Biochemist: The target is a YybH family protein from Kordiimonas: MIAKGMNYVFGLALLAISTTATVQAEENKALYNFVHDNNQAIAKAILEGDADFLSSGYTDDSYLMAPDTPLLRGPAGAHGYWQAVIDSKPAEVKLVTTEVHESGDLAYGTGTLAVTAQDGKVYNSNYVLVFKKIGSEWRLHLDIWTPTPASGK

The starting design is a 65-residue minibinder: SVEELFHEFISLALETLEVRDDPEKVKKLMKRVDELFEKIKASGHKDIIEQAEAFYKMLKEELAQ

Structure prediction before any mutation:
């Protein structure tokens, strides 16, 4: 005599949320949003020709470390650099925010930069933005990018 | 390429700052940072060397705080 089929009682899967990973994700969300919004504002300012906006975001003793460029210092160095980029009239500027991190009074974001020239050529780079906390604000202290192999011909 | 060395140098240096409260991790990471820095200096690429020297100085100042 065969007994009736057994009913399975599926226990509730306990969703194990790592407390370290959850806390890291929440702390990173606000910083990610800041870096993302800052990058969108940078791209917009380059396309609109607003070098004053771009330079105003740097600390007084900032470093701009662009490919094939001597080291540039402070808002004046940044202003001159970005004005030259603006004058080239890029067709598109795209910054993608990949990771963000915070350590004491420093925060940094990493990601990719793509600049499309008027002739359609795309210059791809990896960037690092390092922000320093000045009062209640994050100010850009190091602005660094390096071409990817395809764009560094 | 020297650009790849520079990107790796920057990335490792930032990782070192993330763990600045752990002296053993800092020691291990800085050994590799220093190796990359020497390779960059040996490359002869003047603009990248100048940039790496300025960054390295900032890194040492931050780690000393």
């Amino acid at each position: 005599m065969i007994a009736k089929g057994m009913n399975y009682v599926f226990g509730l899967a306990l969703l194990a949320i790592s407390t370290t990973a959850t806390v890291q994700a929440e702390e990173n969300k606000a910083l990610y949003n800041f870096v993302h919004d800052n990058n969108q504002a940078i791209a917009k300012a380059i396309l609109e020709g607003d070098a004053d906006f771009l330079s105003s975001g740097y600390t007084d003793d900032s470093y701009l470390m662009a490919p094939d460029t001597p080291l540039l210092r402070g808002p004046a160095g940044a202003h001159g650099y970005w004005q030259a980029v603006i004058d080239s009239k890029p067709a598109e500027v795209k910054l993608v925010t990949t990771e963000v991190h915070e350590s004491g009074d420093l925060a940094y974001g990493t990601g990719t930069l793509a600049v499309t020239a008027q002739d359609g050529k795309v210059y791809n780079s990896n960037y690092v933005l390092v922000f320093k906390k000045i009062g209640s604000e994050w100010r850009l202290h190091l602005d660094i990018w390096t071409p990817t192999p395809a764009s560094g011909k | 390429s020297v650009e790849e060395l520079f990107h790796e140098f920057i990335s490792l240096a930032l990782e070192t700052l993330e763990v600045r409260d752990d002296p053993e991790k800092v020691k291990k990471l800085m050994k590799r940072v220093d190796e990359l820095f020497e390779k960059i200096k040996a490359s002869g690429h003047k603009d990248i060397i100048e940039q790496a020297e300025a960054f390295y100085k900032m890194l040492k100042e931050e780690l000393a705080q």

Where do they meet?

Structural biologist: Mostly across the target's strands. Binder helix 1 runs past target T146, V128, Y108 and H101. Helix 3 covers Y63, M65, L142 and I144, and reaches the target loop from D68 to L71. All structures and binding effects here are computed, not measured.

Biochemist: With that design as the baseline, what does E3L/E15Q do?

Structural biologist: It scores far below the baseline, and no reliable pose emerges. Both mutations remove negative charge from helix 1. Binder E3 only grazes target T146 and P147, and E15 has no steady partner, so the contacts don't explain the drop.

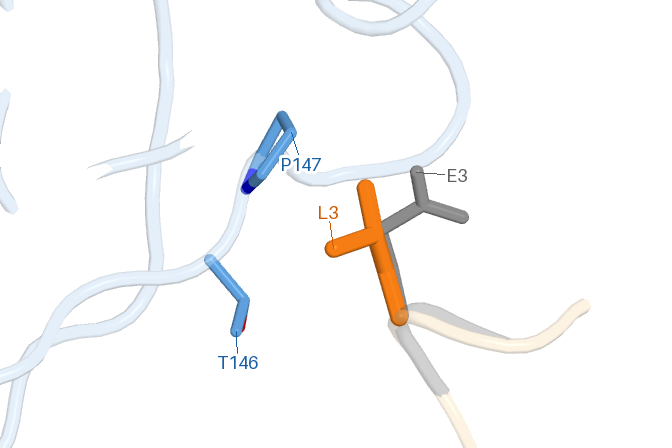
E3L on the earlier pose near target T146 and P147, with the old side chain gray, the new one orange and target residues blue. The close-ups each come from a single predicted structure, whose polar contacts are dashed; the description keeps to bonds found in a majority of the models.

Biochemist: What about R20Y, in the loop after helix 1?

Structural biologist: It is predicted to impair binding severely. Binder R20 hydrogen-bonds to the backbone of target S103, whereas the tyrosine variant cannot be placed with confidence. A rigid ring may be unable to reproduce arginine's flexible reach.

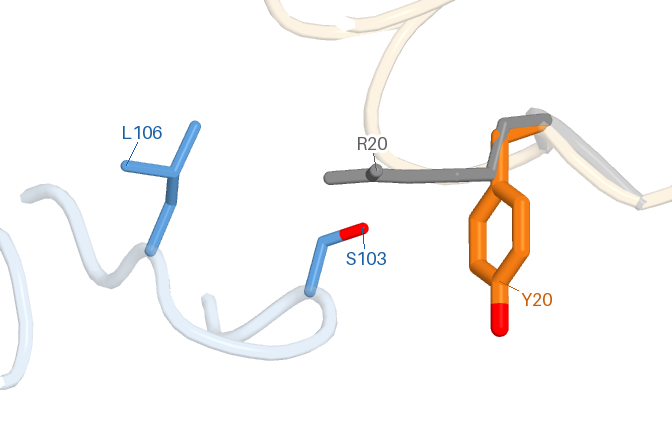
R20Y, overlaid on the earlier pose, beside target S103 and L106.

Biochemist: And K39E, in helix 2?

Structural biologist: Predicted binding is essentially unchanged, and the baseline stays. Neither side chain steadily touches the target, which probably explains why reversing the charge matters so little.

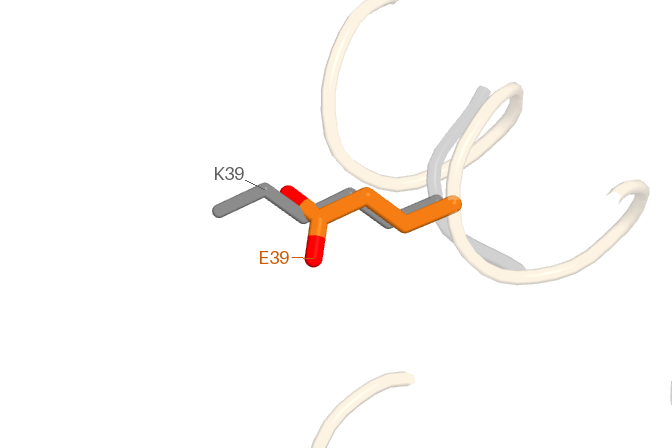
K39E, with no target residue near enough to draw.

Biochemist: How does D47I/E50L, in helix 3, fare?

Structural biologist: The modelled interaction gets much weaker. Binder I47 touches target D68 instead of T69 and P70. L50 loses E50's contact with target L71, including a backbone hydrogen bond that leucine's side chain cannot make. This loop may need polar partners.

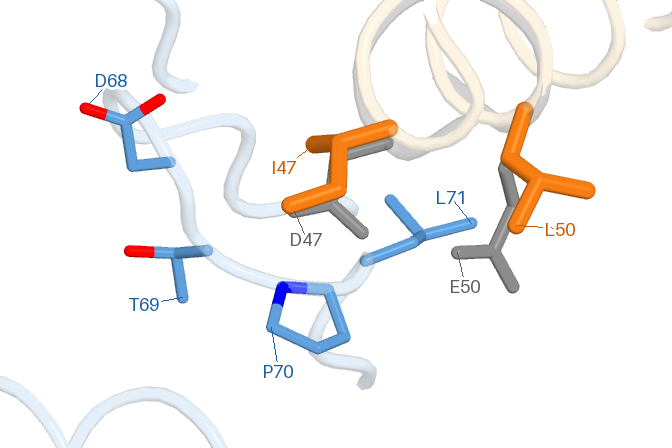
D47I/E50L beside target D68, T69, P70 and L71.

Biochemist: And D47L/E50L/Q51I?

Structural biologist: That scores far below the baseline too, with no dependable pose. Binder Q51 lies against target M65 and hydrogen-bonds to the backbone of A66 and T69. Making all three positions hydrophobic plausibly strands the loop's polar backbone groups.

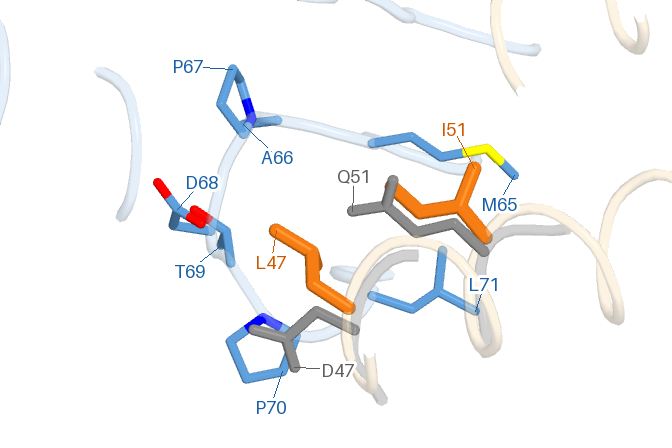
Q51I and D47L, overlaid on the earlier pose, near target M65, A66, T69 and P70.

Biochemist: What happens with Q51H alone?

Structural biologist: It is predicted to strengthen binding greatly, and becomes the baseline. The pose shifts. Binder H51 gives up the bond to target A66, keeps the T69 backbone bond and M65 contact, and adds L71. Histidine seems to suit this spot by offering both a hydrogen-bonding nitrogen and a flat face for nonpolar neighbours.

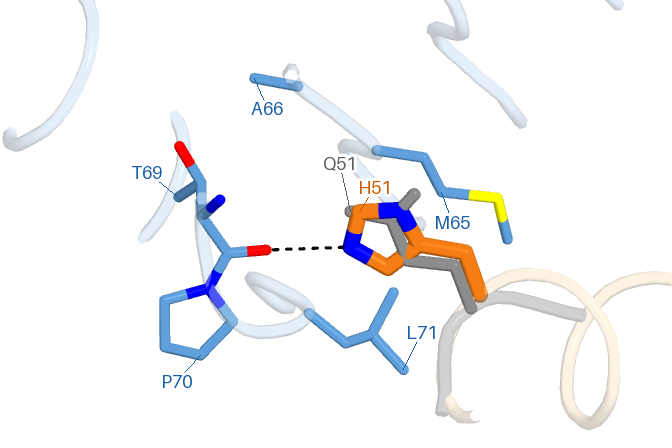
Q51H among target M65, A66, T69 and L71.

Biochemist: From there, what does I10L/D22N/D47H give?

Structural biologist: A much weaker modelled interaction, in a shifted pose. In helix 1, residue 10 moves from target V128 to Y108 and V130. Binder H47 leaves the T69 loop for N126, and F55 loses target I144. Loop residue 22 has no steady contact either way. The rearrangement may be the cost, but no single mutation can be blamed.

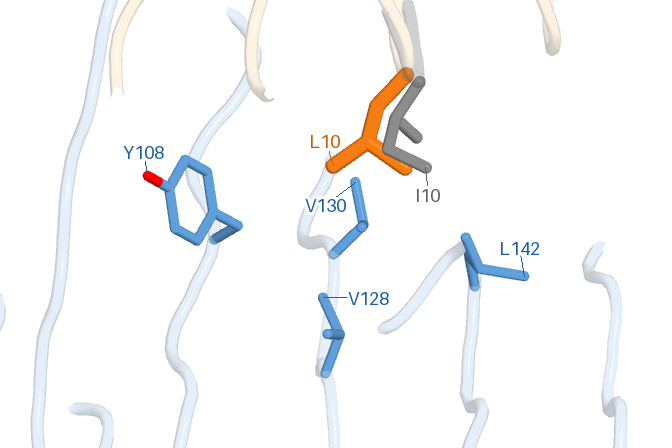
I10L, with the old binder laid onto the new pose, near target Y108, V128 and V130.

Biochemist: And T16A/D47H/M58F?

Structural biologist: This variant scores above the baseline and replaces it, with some shift in pose. In helix 3, M58 touches target L142, while F58 also reaches L106 and H141. Binder H47 rests against D68, T69 and P70 without aspartate's backbone bond, and helix 1 residue 16 stays out of contact. The aromatic ring plausibly fills the space better, though its effect isn't isolated.

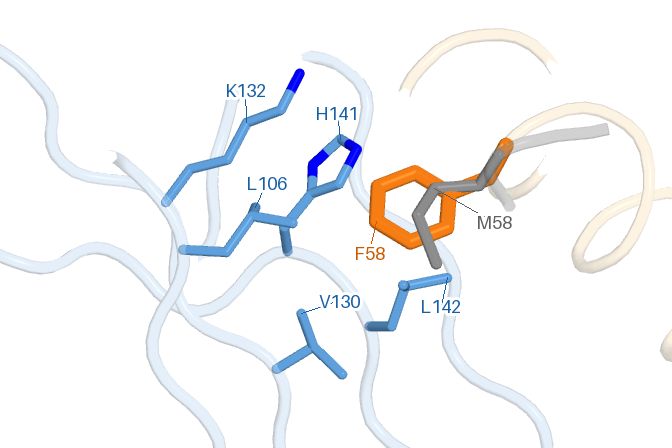
M58F among target L106, H141 and L142.

Biochemist: What about E3M/F6Y/I10A, all in helix 1?

Structural biologist: It is predicted to weaken binding. Binder M3 adds target T146 to its P147 contact, and Y6 keeps F6's partners, I144 and T146. A10, however, loses isoleucine's contacts with V128 and I144. That lost hydrophobic packing is a likely cause.

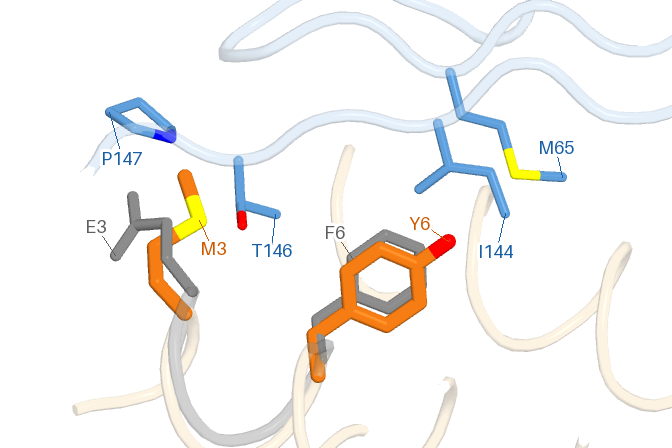
F6Y and E3M beside target I144, T146 and P147.

Biochemist: How does H47S/E62W come out?

Structural biologist: Far below the baseline, with its placement uncertain. Serine offers less surface than H47 to the target's T69 loop. Binder E62, late in helix 3, touches target L106 near the like-charged D105. Tryptophan removes that repulsion but may be too bulky. Either mutation could be responsible.

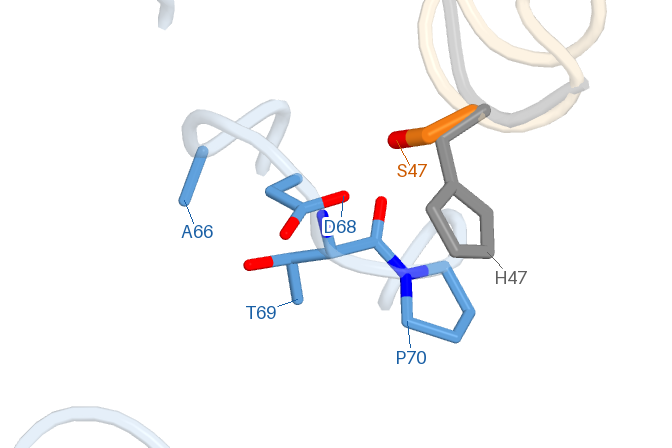
H47S, overlaid on the earlier pose, near target D68, T69 and P70.

Biochemist: And H47N/H51V?

Structural biologist: Predicted binding weakens sharply, and no convincing pose appears. Both histidines contact the target's T69 loop in the baseline. Asparagine remains polar, but valine is short and cannot replace H51's hydrogen bond, making it the likelier culprit.

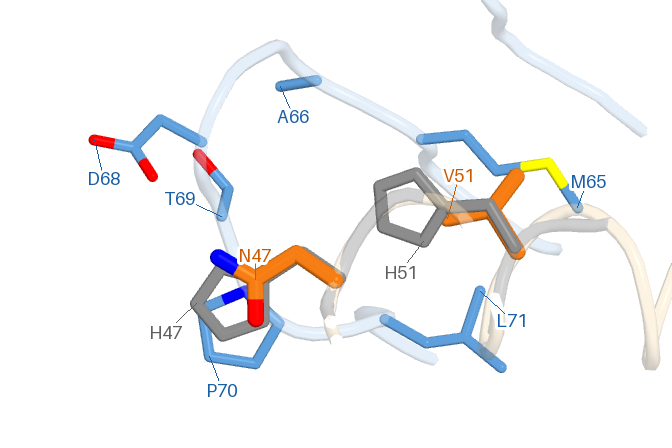
H51V and H47N, overlaid on the earlier pose, near target M65, T69 and L71.

Biochemist: What does A54H/F55W do in helix 3?

Structural biologist: The modelled interaction becomes much weaker. Binder H54 keeps alanine's partners, target Y63 and L71, while W55 keeps L142 and I144 and adds V130. The contacts alone don't explain this, though two larger side chains might crowd the interface.

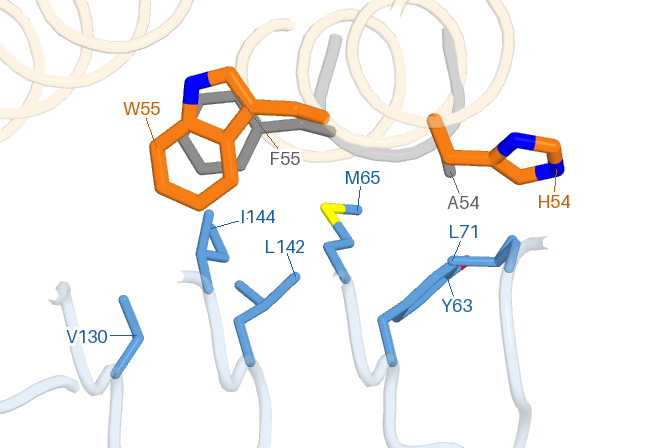
F55W and A54H near target Y63, L71, V130, L142 and I144.

Biochemist: And H7Q/H47D?

Structural biologist: It is predicted to improve binding, so both mutations enter the baseline. In helix 1, residue 7 trades contact with target N126 for a hydrogen bond to T146. The restored D47 regains the T69 backbone bond, despite the like-charged target D68 nearby. Binder E62 also gains a salt bridge with K132. These polar pairings may share the credit.

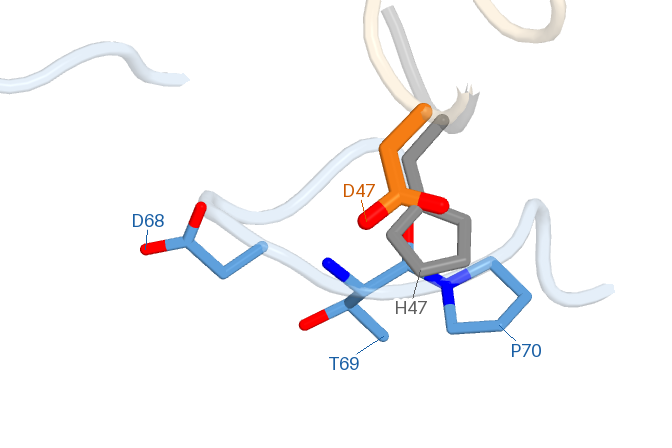
H47D beside target D68, T69 and P70.

Biochemist: How about F6L/E18L, in helix 1?

Structural biologist: It scores about level with the baseline and isn't kept. Binder L6 retains target T146 but loses I144, as does F55. L18 still touches H101, without glutamate's hydrogen bonds to H101 and Y108. A new bond from binder Q7 to N126 may partly compensate.

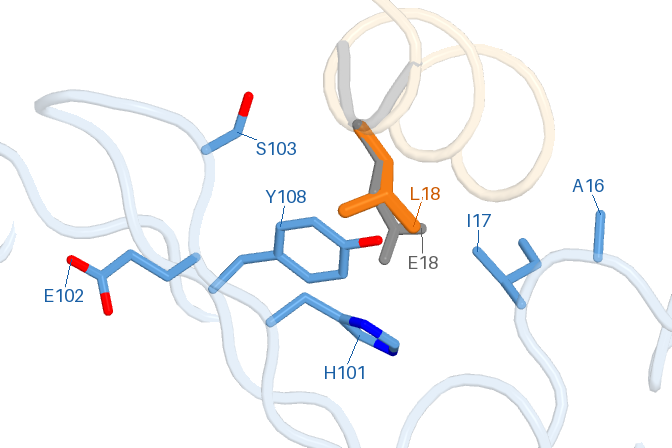
E18L, with the old binder laid onto the new pose, near target H101, S103 and Y108.

Biochemist: What does H51E do?

Structural biologist: It is predicted to impair binding heavily, and the pose changes. Binder residue 51 abandons target M65, L71 and T69 to touch Y63 and hydrogen-bond to H141. A charged glutamate has no ring and cannot donate a hydrogen bond, so it probably fits histidine's site poorly.

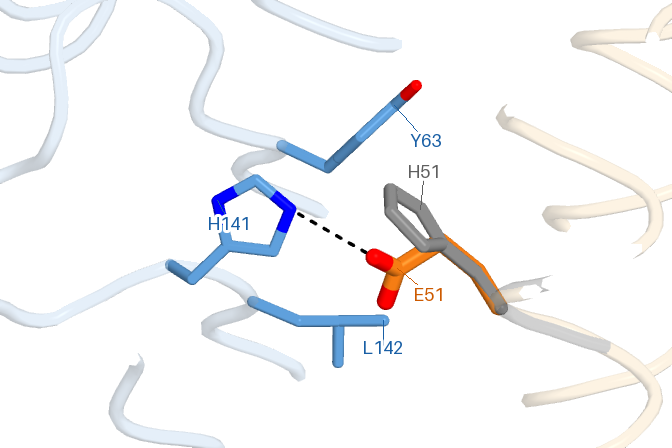
H51E, with the old binder laid onto the new pose, near target Y63, H141 and L142.

Biochemist: And L17H/D47M/F55W?

Structural biologist: That falls far below the baseline, without a trustworthy pose. In helix 1, L17 bonds to target S103 through its backbone, which histidine could in principle also do. M47 lacks the carboxylate that bonds to T69, and W55 again adds bulk where phenylalanine meets L142 and I144. Their effects can't be separated.

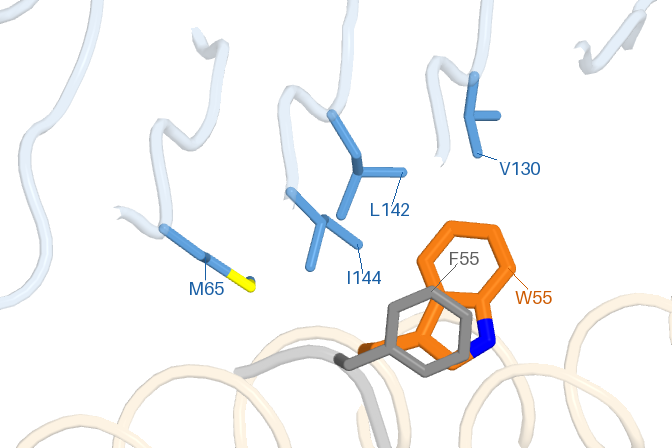
F55W, overlaid on the earlier pose, near target M65, V130, L142 and I144.

Biochemist: What about Q7I/L14K/H51E?

Structural biologist: The modelled interaction is far weaker, with the binder docked differently. Binder I7 leaves target T146 for M65 and L71. K14, also in helix 1, leaves Y108 and hydrogen-bonds to T146 and the N126 backbone. E51 again meets Y63 and H141. Since H51E alone also changes the pose, it may account for much of the loss.

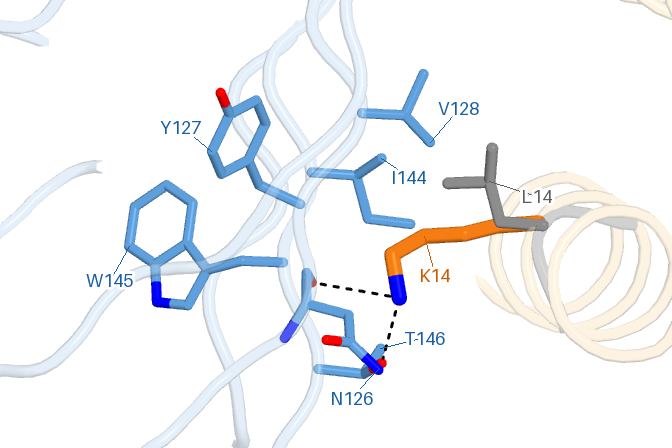
L14K, with the old binder laid onto the new pose, near target N126, V128, I144 and T146.

Biochemist: Which design is best overall?

Structural biologist: The one carrying H7Q/T16A/Q51H/M58F, which scores far above the start and has a confidently predicted interface: SVEELFQEFISLALEALEVRDDPEKVKKLMKRVDELFEKIKASGHKDIIEHAEAFYKFLKEELAQ

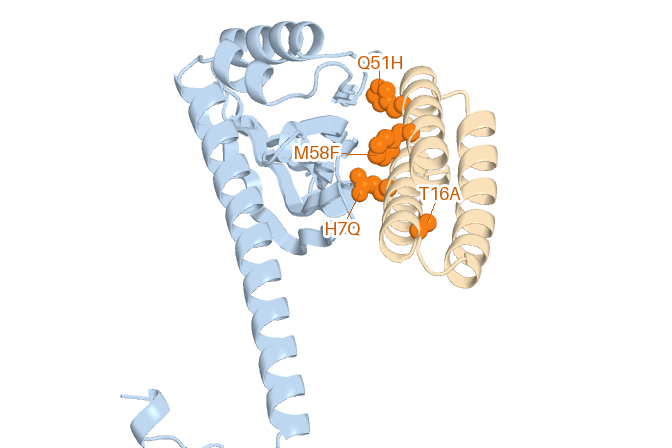
The final complex, with the target pale blue, the binder pale orange and side chains that differ from the start as orange spheres.

Biochemist: So what does this target want from a binder?

Structural biologist: The predictions favor a hydrophobic centre with well-placed polar edges. The clearest preference is histidine at binder position 51, lying against target M65 and L71 while bonding to the T69 backbone. Binder I10, L14, F55 and F58 supply nonpolar surface for target V128, Y108, I144, L142 and L106, with a small A54 against Y63.

At the edges, they favor binder R20 reaching target S103 and D105, D47 and E50 bonding to the backbone at T69 and L71, Q7 meeting T146, and E62 pairing with K132. Apart from H51 and R20, these preferences rest on combined mutations. Binder positions 6, 18 and 39 look more tolerant.

They argue against glutamate at 51, tyrosine at 20 and, less directly, aliphatic replacements at 47, 50 and 51, alanine at 10 and extra bulk at 54 and 55. Added contacts alone don't promise stronger predicted binding, especially when helix 3 loses its hold on the target's T69 loop.